Side-chain substitutions in a minibinder for an archaeal nucleotidyltransferase domain

The target is an archaeal protein containing a polymerase beta nucleotidyltransferase domain. Its site combines a helical face rich in nonpolar side chains, neighbouring strands, and several largely polar loops.

Target sequence: MKKKVQNELNSFINRIKKTIEIKCVILFGSQARGDYTQVSNIDLIIIADFKEDFFNRILNLTRLNKSRYNFELFCYTETEFSKMFERGNALVLDSINEGIPLLGKSFFKMYEEKLTQLFQKGLKKSSCTWILV

Starting binder, 79 residues: QRVFNGEDLKAAFRKILRFSVETLRIMEKRGEKIDEDDIERAVRYFIRAFLDYYDIVYFEDYEYFVDRAAKIVKAKLKQ

Here is the predicted structure of the unmutated complex.
Amino acid sequence: MKKKVQNELNSFINRIKKTIEIKCVILFGSQARGDYTQVSNIDLIIIADFKEDFFNRILNLTRLNKSRYNFELFCYTETEFSKMFERGNALVLDSINEGIPLLGKSFFKMYEEKLTQLFQKGLKKSSCTWILV
Amino acid sequence: QRVFNGEDLKAAFRKILRFSVETLRIMEKRGEKIDEDDIERAVRYFIRAFLDYYDIVYFEDYEYFVDRAAKIVKAKLKQ
């Protein structure tokens, strides 16, 4: 990821921190894998104490993006993230498997350990699908 | 895992249109020029965000939905 993008992303996260208590921020998708193109999106999971409905969380935080970069936000409460993980949600599992924690590294590591245990119990990723045998 | 049906589609469609337009208007106010690729990207993003949040793994006629939503969003931005 280019340094200018990193600087704008850090500025964006800092502005969010002034409005809500963040548990974790995860960079995922093509930017985290390093297989991006010149038009690739910057995909972020933001785990925080959101009170709004789902789409309004995205809109409210998008207003804090002062850069020209497109930050695609997936905004969850800690409880929502936990339930999505336990149900095997592909976006959540991918974010832990391939993602980079930008904030809340101890929270992220806890889920890395949980995912490792699921791999040991037979969880597999086949193409874009997660399968537990 | 859930299958996304026609009634779910109608309710979701209105939300996806609204938030796509609102997000793109925020970009316009920052001085950004919005082209057709930006509109399609916003529509696809809000569909993905919706499906992932509600844990919906199958969506029949996805490309048709995207195309129709993008055309409506384009029209609303010109108002």

All structures and binding effects described here are computed, not measured. Binder helix 1 lies along target F55, L59 and T62, while helix 2 reaches target F54, I58 and the strand around F74. Substitutions always refer to the binder, and each mutant is built on and compared with the incumbent, the best design so far.

Mutant Y45W/F50Y alters helix 2, where Y45 packs against target I58, E72, L73 and F74 and hydrogen-bonds to the L73 backbone, and F50 touches target F55. The pair is predicted to be helpful and becomes the incumbent. Both new rings keep these contacts, and binder R30 gains packing against target N65. The larger indole may fill its space better, although neither substitution is tested alone.

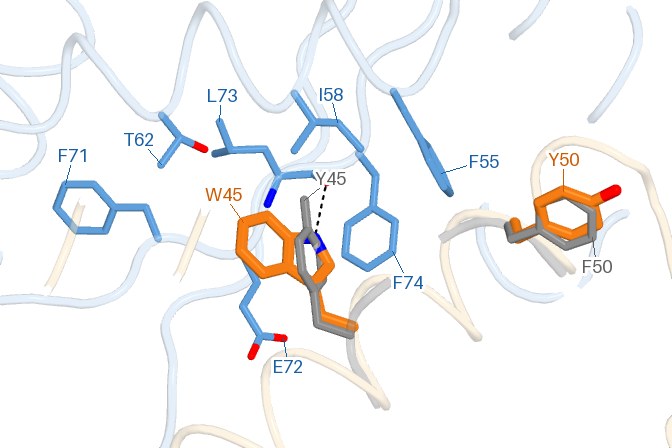
Y45W/F50Y near target F55, I58 and L73, with old side chains gray, new ones orange and target residues blue. Each close-up shows one of several predicted models, with close polar atoms joined by dashes; the text follows the consensus of the predictions, so the two can differ.

In F46Y/A49K/Y50V, all three original residues face nonpolar surface: F46 meets target F55 and I58, A49 meets F54 and F74, and Y50 meets F55. Predicted binding is much weaker. K49 forms a salt bridge with target E72, but binder W45 loses target I58. A long, charged side chain may crowd this hydrophobic patch.

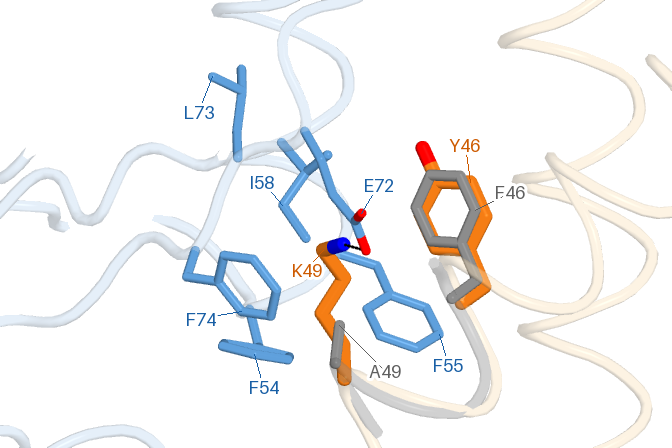
A49K and F46Y beside target F54, F55, I58 and E72.

Y50M/D55W replaces the ring against target F55 and a loop aspartate that grazes target R87 and N89. The mutant comes out behind in the prediction. M50 still touches target F55, and W55 packs against R87 and N89. Losing an aromatic partner for F55, or a negative charge near R87, could outweigh that packing.

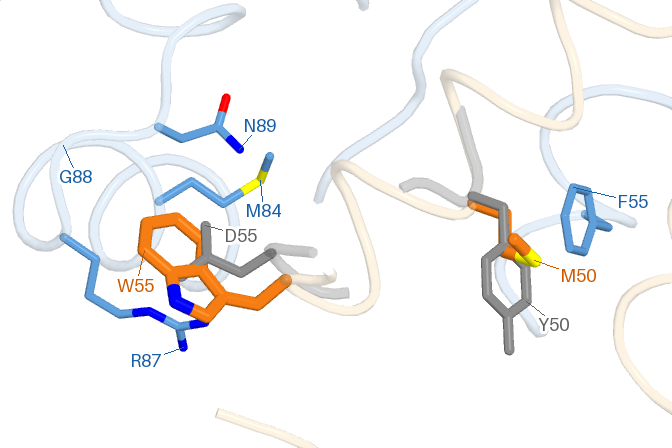
D55W and Y50M with target F55, R87 and N89.

L9N/Y58K changes a helix 1 residue and a loop residue, neither in steady contact with the target. The pair is predicted to be harmless but is not retained. The new side chains also stay off the interface, which probably explains the indifference.

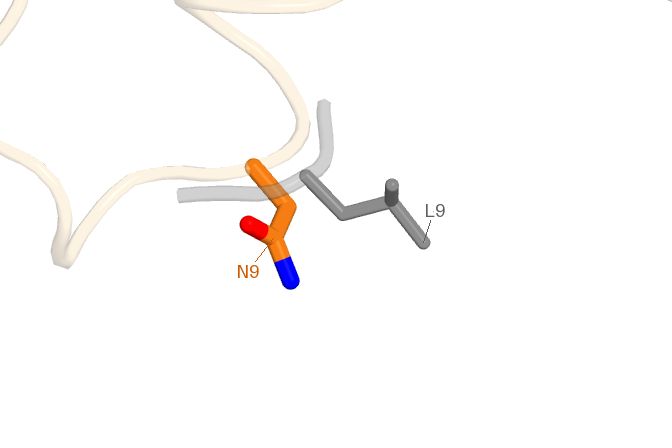
L9N, with no target residue near enough to draw.

In I16L/M27F/D52K, helix 1 residues I16 and M27 touch target F55 and N70, respectively, while D52 packs on target L91 and hydrogen-bonds through its backbone to N89. Predicted binding is weaker. L16 loses target F55, F27 shifts to T62, and K52 preserves the aspartate's contacts. The lost hydrophobic contact is one plausible cause.

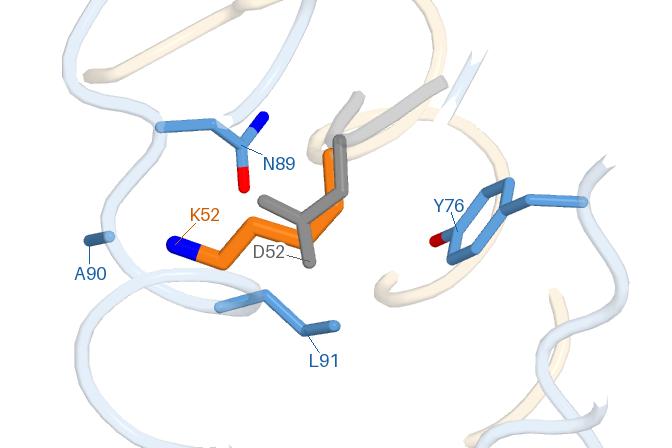
D52K near target N89 and L91.

R41Q/W45K/Y50V replaces an arginine that brushes target V39, N41 and E72, the tryptophan against the target strand, and the tyrosine on target F55. The combination is predicted to be severely damaging. No reliable binding arrangement emerges, perhaps because two aromatic surfaces disappear together.

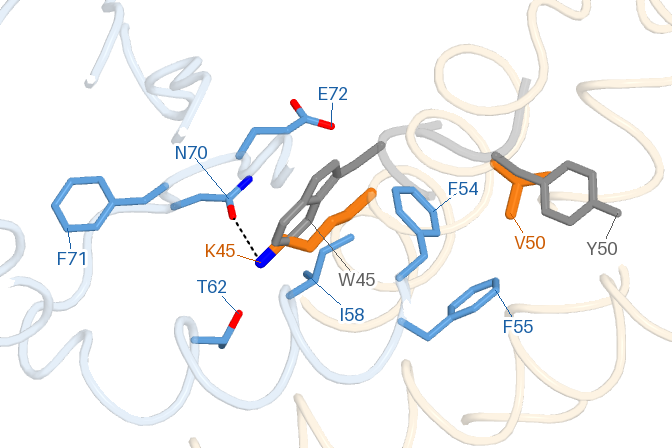
W45K and Y50V with target F55, I58 and E72.

In M27F/R30V/R48P, M27 initially touches target N70, R30 hydrogen-bonds to the backbone of target N65 and packs on N65 and K66, and R48 rests on target F74. Predicted binding is far weaker, and the binder cannot be placed with confidence. Valine cannot supply the side-chain hydrogen bond, and proline probably distorts helix 2.

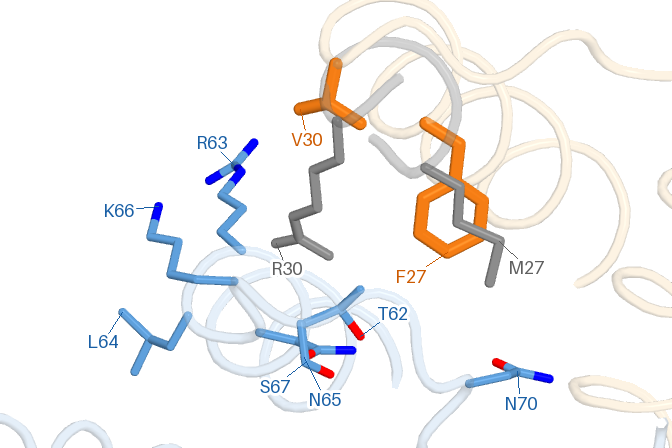
R30V and M27F near target T62, N65, K66 and N70.

W45N/Y50M/D55H alters the binder residues facing the target strand, target F55 and the target R87 loop, respectively. It falls far behind in the prediction, with no dependable model of the complex. Asparagine is probably too small and polar to stand in for the indole.

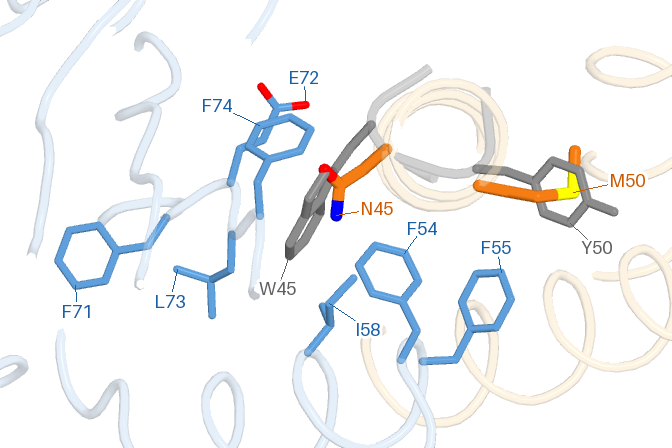
W45N and Y50M with target F55, I58 and F74.

M27A/D55E shortens the methionine touching target N70 and lengthens the aspartate near target R87 and N89. The pair is predicted to be tolerated, and the incumbent stays. A27 makes no steady contact, whereas E55 forms a salt bridge with target R87. These effects may be small or may cancel.

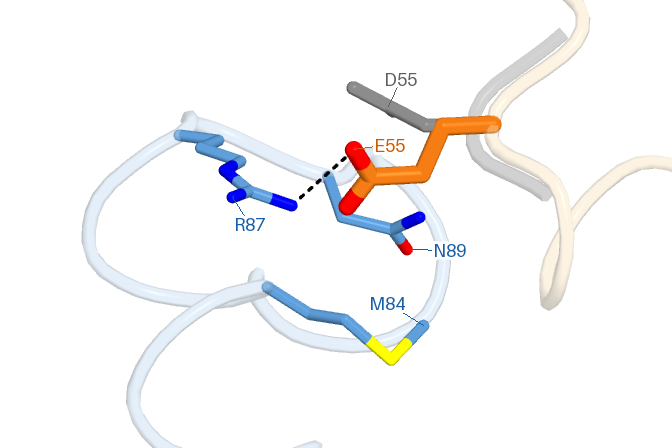
D55E beside target M84, R87 and N89.

R30H/W45N/A49M changes the arginine bonded to target N65, the tryptophan bonded to target L73, and the alanine against target F54 and F74. The set is predicted to be very harmful. H30 retains only target K66, and N45 merely grazes E72. M49 adds target I58, apparently too little to offset the lost packing and hydrogen bonds.

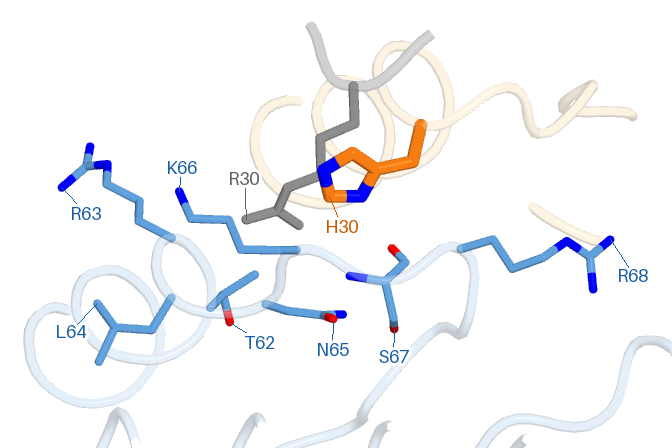
R30H near target N65, K66 and S67.

In M27H/W45L, the outgoing methionine touches target N70 and the tryptophan spans target I58 and E72 to F74. Predicted binding is much weaker. H27 only brushes target T62, while L45 keeps E72 and F74 but loses I58 and L73, including the hydrogen bond. Since the earlier mutant lacking M27 is tolerated, position 45 is the likelier cause, suggesting that hydrophobicity alone is insufficient there.

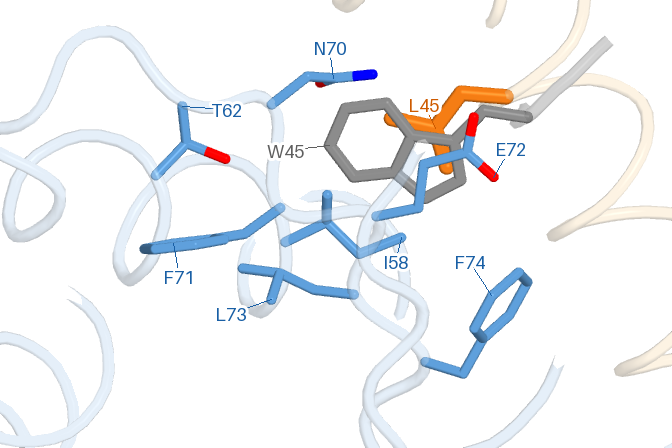
W45L with target I58, E72, L73 and F74.

F19L/R30D/D55K replaces a helix 1 ring lying on target F55, N56 and L59, the arginine at target N65 and K66, and the aspartate near target R87. The prediction puts it far behind and yields no trustworthy placement. Reduced packing, a lost hydrogen bond and a positive charge near target R87 may all contribute.

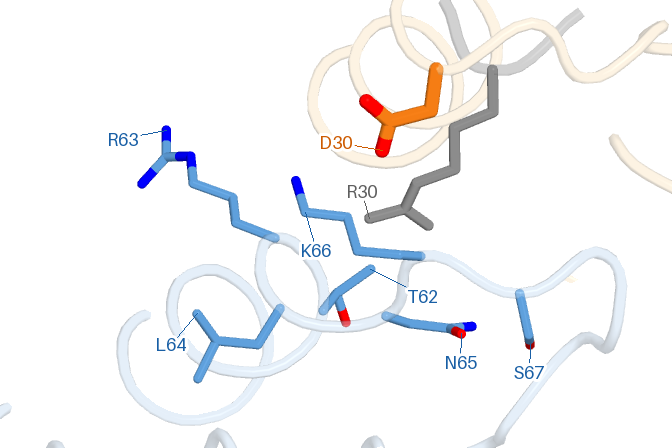
R30D near target R63, N65 and K66.

R30Y/W45N/Y50L exchanges the side chains bonded to the target backbone at N65 and L73, along with the ring on target F55. This is predicted to be highly damaging. The binder's position becomes uncertain, plausibly because both helices lose anchoring contacts.

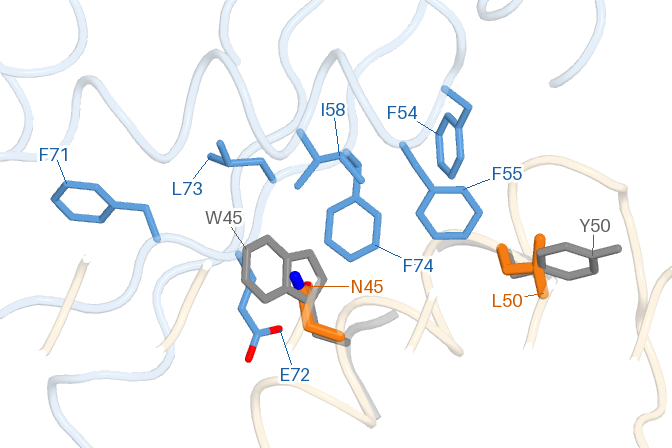
W45N and Y50L with target F55, I58 and L73.

R30Y/W45Q alters the same partners of target N65 and L73 while keeping binder Y50. Predicted binding is far weaker. Y30 packs on target K66 and S67, Q45 touches E72 and hydrogen-bonds to N70, and binder K15 gains a salt bridge with target D53. These contacts seem poor substitutes for the indole's packing and the bonds to the target backbone.

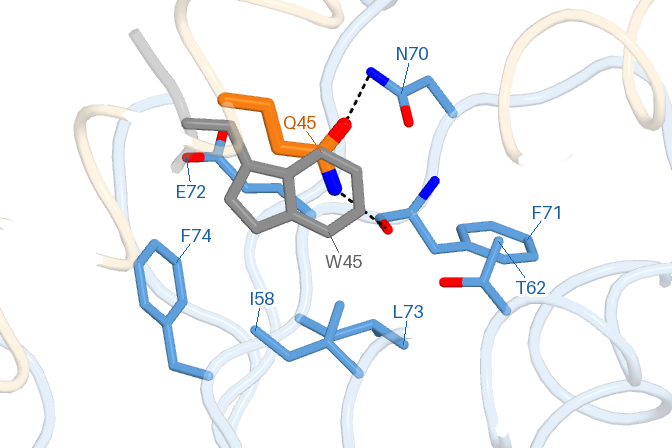
W45Q near target I58, N70 and E72.

E32Q/R41T changes a loop glutamate touching target R68 and the helix 2 arginine that skims target V39, N41 and E72. Predicted binding is essentially unchanged, and neither substitution is kept. Q32 grazes target R68 and T41 grazes N41, N70 and E72, so both charges appear dispensable.

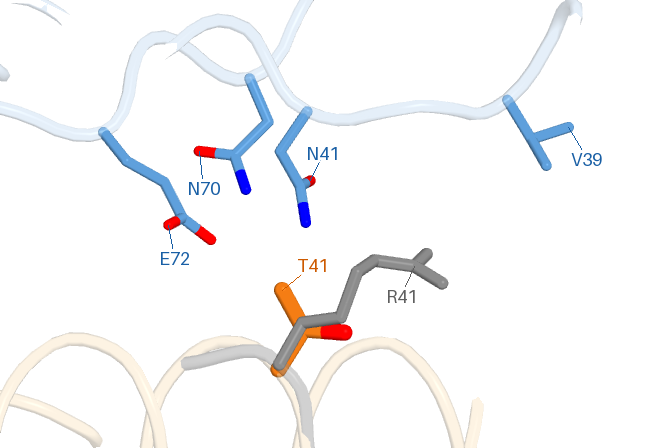
R41T with target V39, N41, N70 and E72.

In T23I/F46L/D52A, helix 1 residue T23 scarcely reaches target L59 and T62, F46 packs on target F55 and I58, and D52 contacts target N89 and L91. The mutant comes out ahead in the prediction and becomes the incumbent. I23 now packs against target L59 and T62, while L46 and A52 preserve their predecessors' contacts. Better nonpolar packing at 23 and removal of a charge beside target L91 are plausible reasons, but the contributions are not separated.

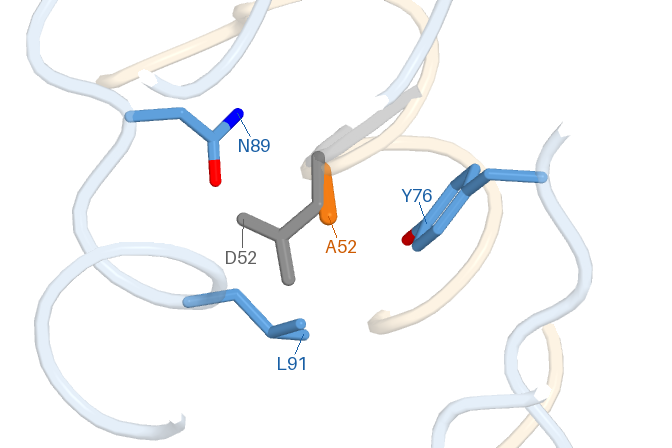
D52A beside target Y76, N89 and L91.

L46Y/R48Q/A52L replaces the leucine on target F55 and I58, an arginine now resting on target F74 and salt-bridged to D43 and E72, and the alanine at target N89 and L91. It is predicted to be strongly harmful and is discarded. Y46 keeps its partners, but Q48 has no steady contact, and L52 retains target L91 without the backbone bond to N89. Those lost polar interactions may account for the decline.

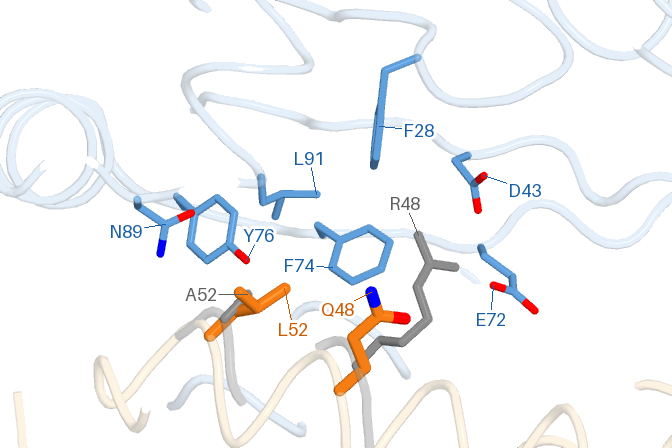
A52L and R48Q with target D43, E72, F74, N89 and L91.

The best design carries T23I/Y45W/F46L/F50Y/D52A. Its modelled interface is confident, and its predicted binding is far stronger than that of the starting design.

Final sequence: QRVFNGEDLKAAFRKILRFSVEILRIMEKRGEKIDEDDIERAVRWLIRAYLAYYDIVYFEDYEYFVDRAAKIVKAKLKQ

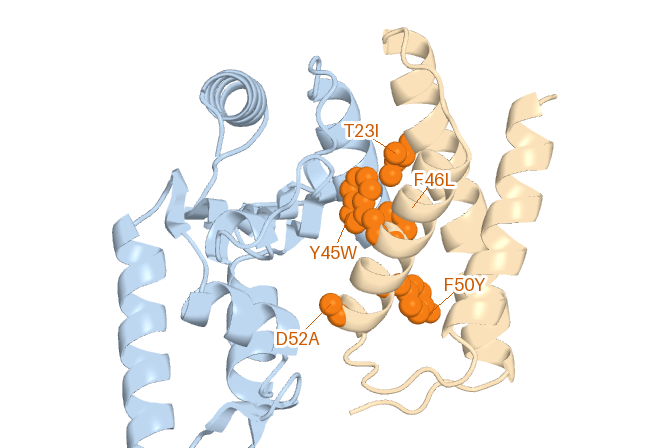
The final complex, with the target pale blue, the binder pale orange and side chains that differ from the start as orange spheres.

The predictions favor a binder that covers target F54, F55, I58, L59 and F74 with well-fitting nonpolar surface. The clearest preference is at binder position 45, for a large aromatic able to hydrogen-bond to the target L73 backbone. Around it, the favored design has aromatics at 19 and 50, aliphatic residues at 16, 23 and 46, and alanines at 49 and 52. At the margins, binder R30 bonds to target N65, R48 pairs with target D43 and E72, and an acidic residue at 55 faces target R87. Binder Y53, never varied, packs on target F54 and Y76 and hydrogen-bonds to E80.

The predictions disfavor nonaromatic residues at 45 or 50, tyrosine at 46, long side chains at 49, proline in helix 2, and loss of the arginines at 30 or 48, although each is seen only alongside other substitutions. Binder positions 9, 27, 32, 41 and 58 appear more permissive.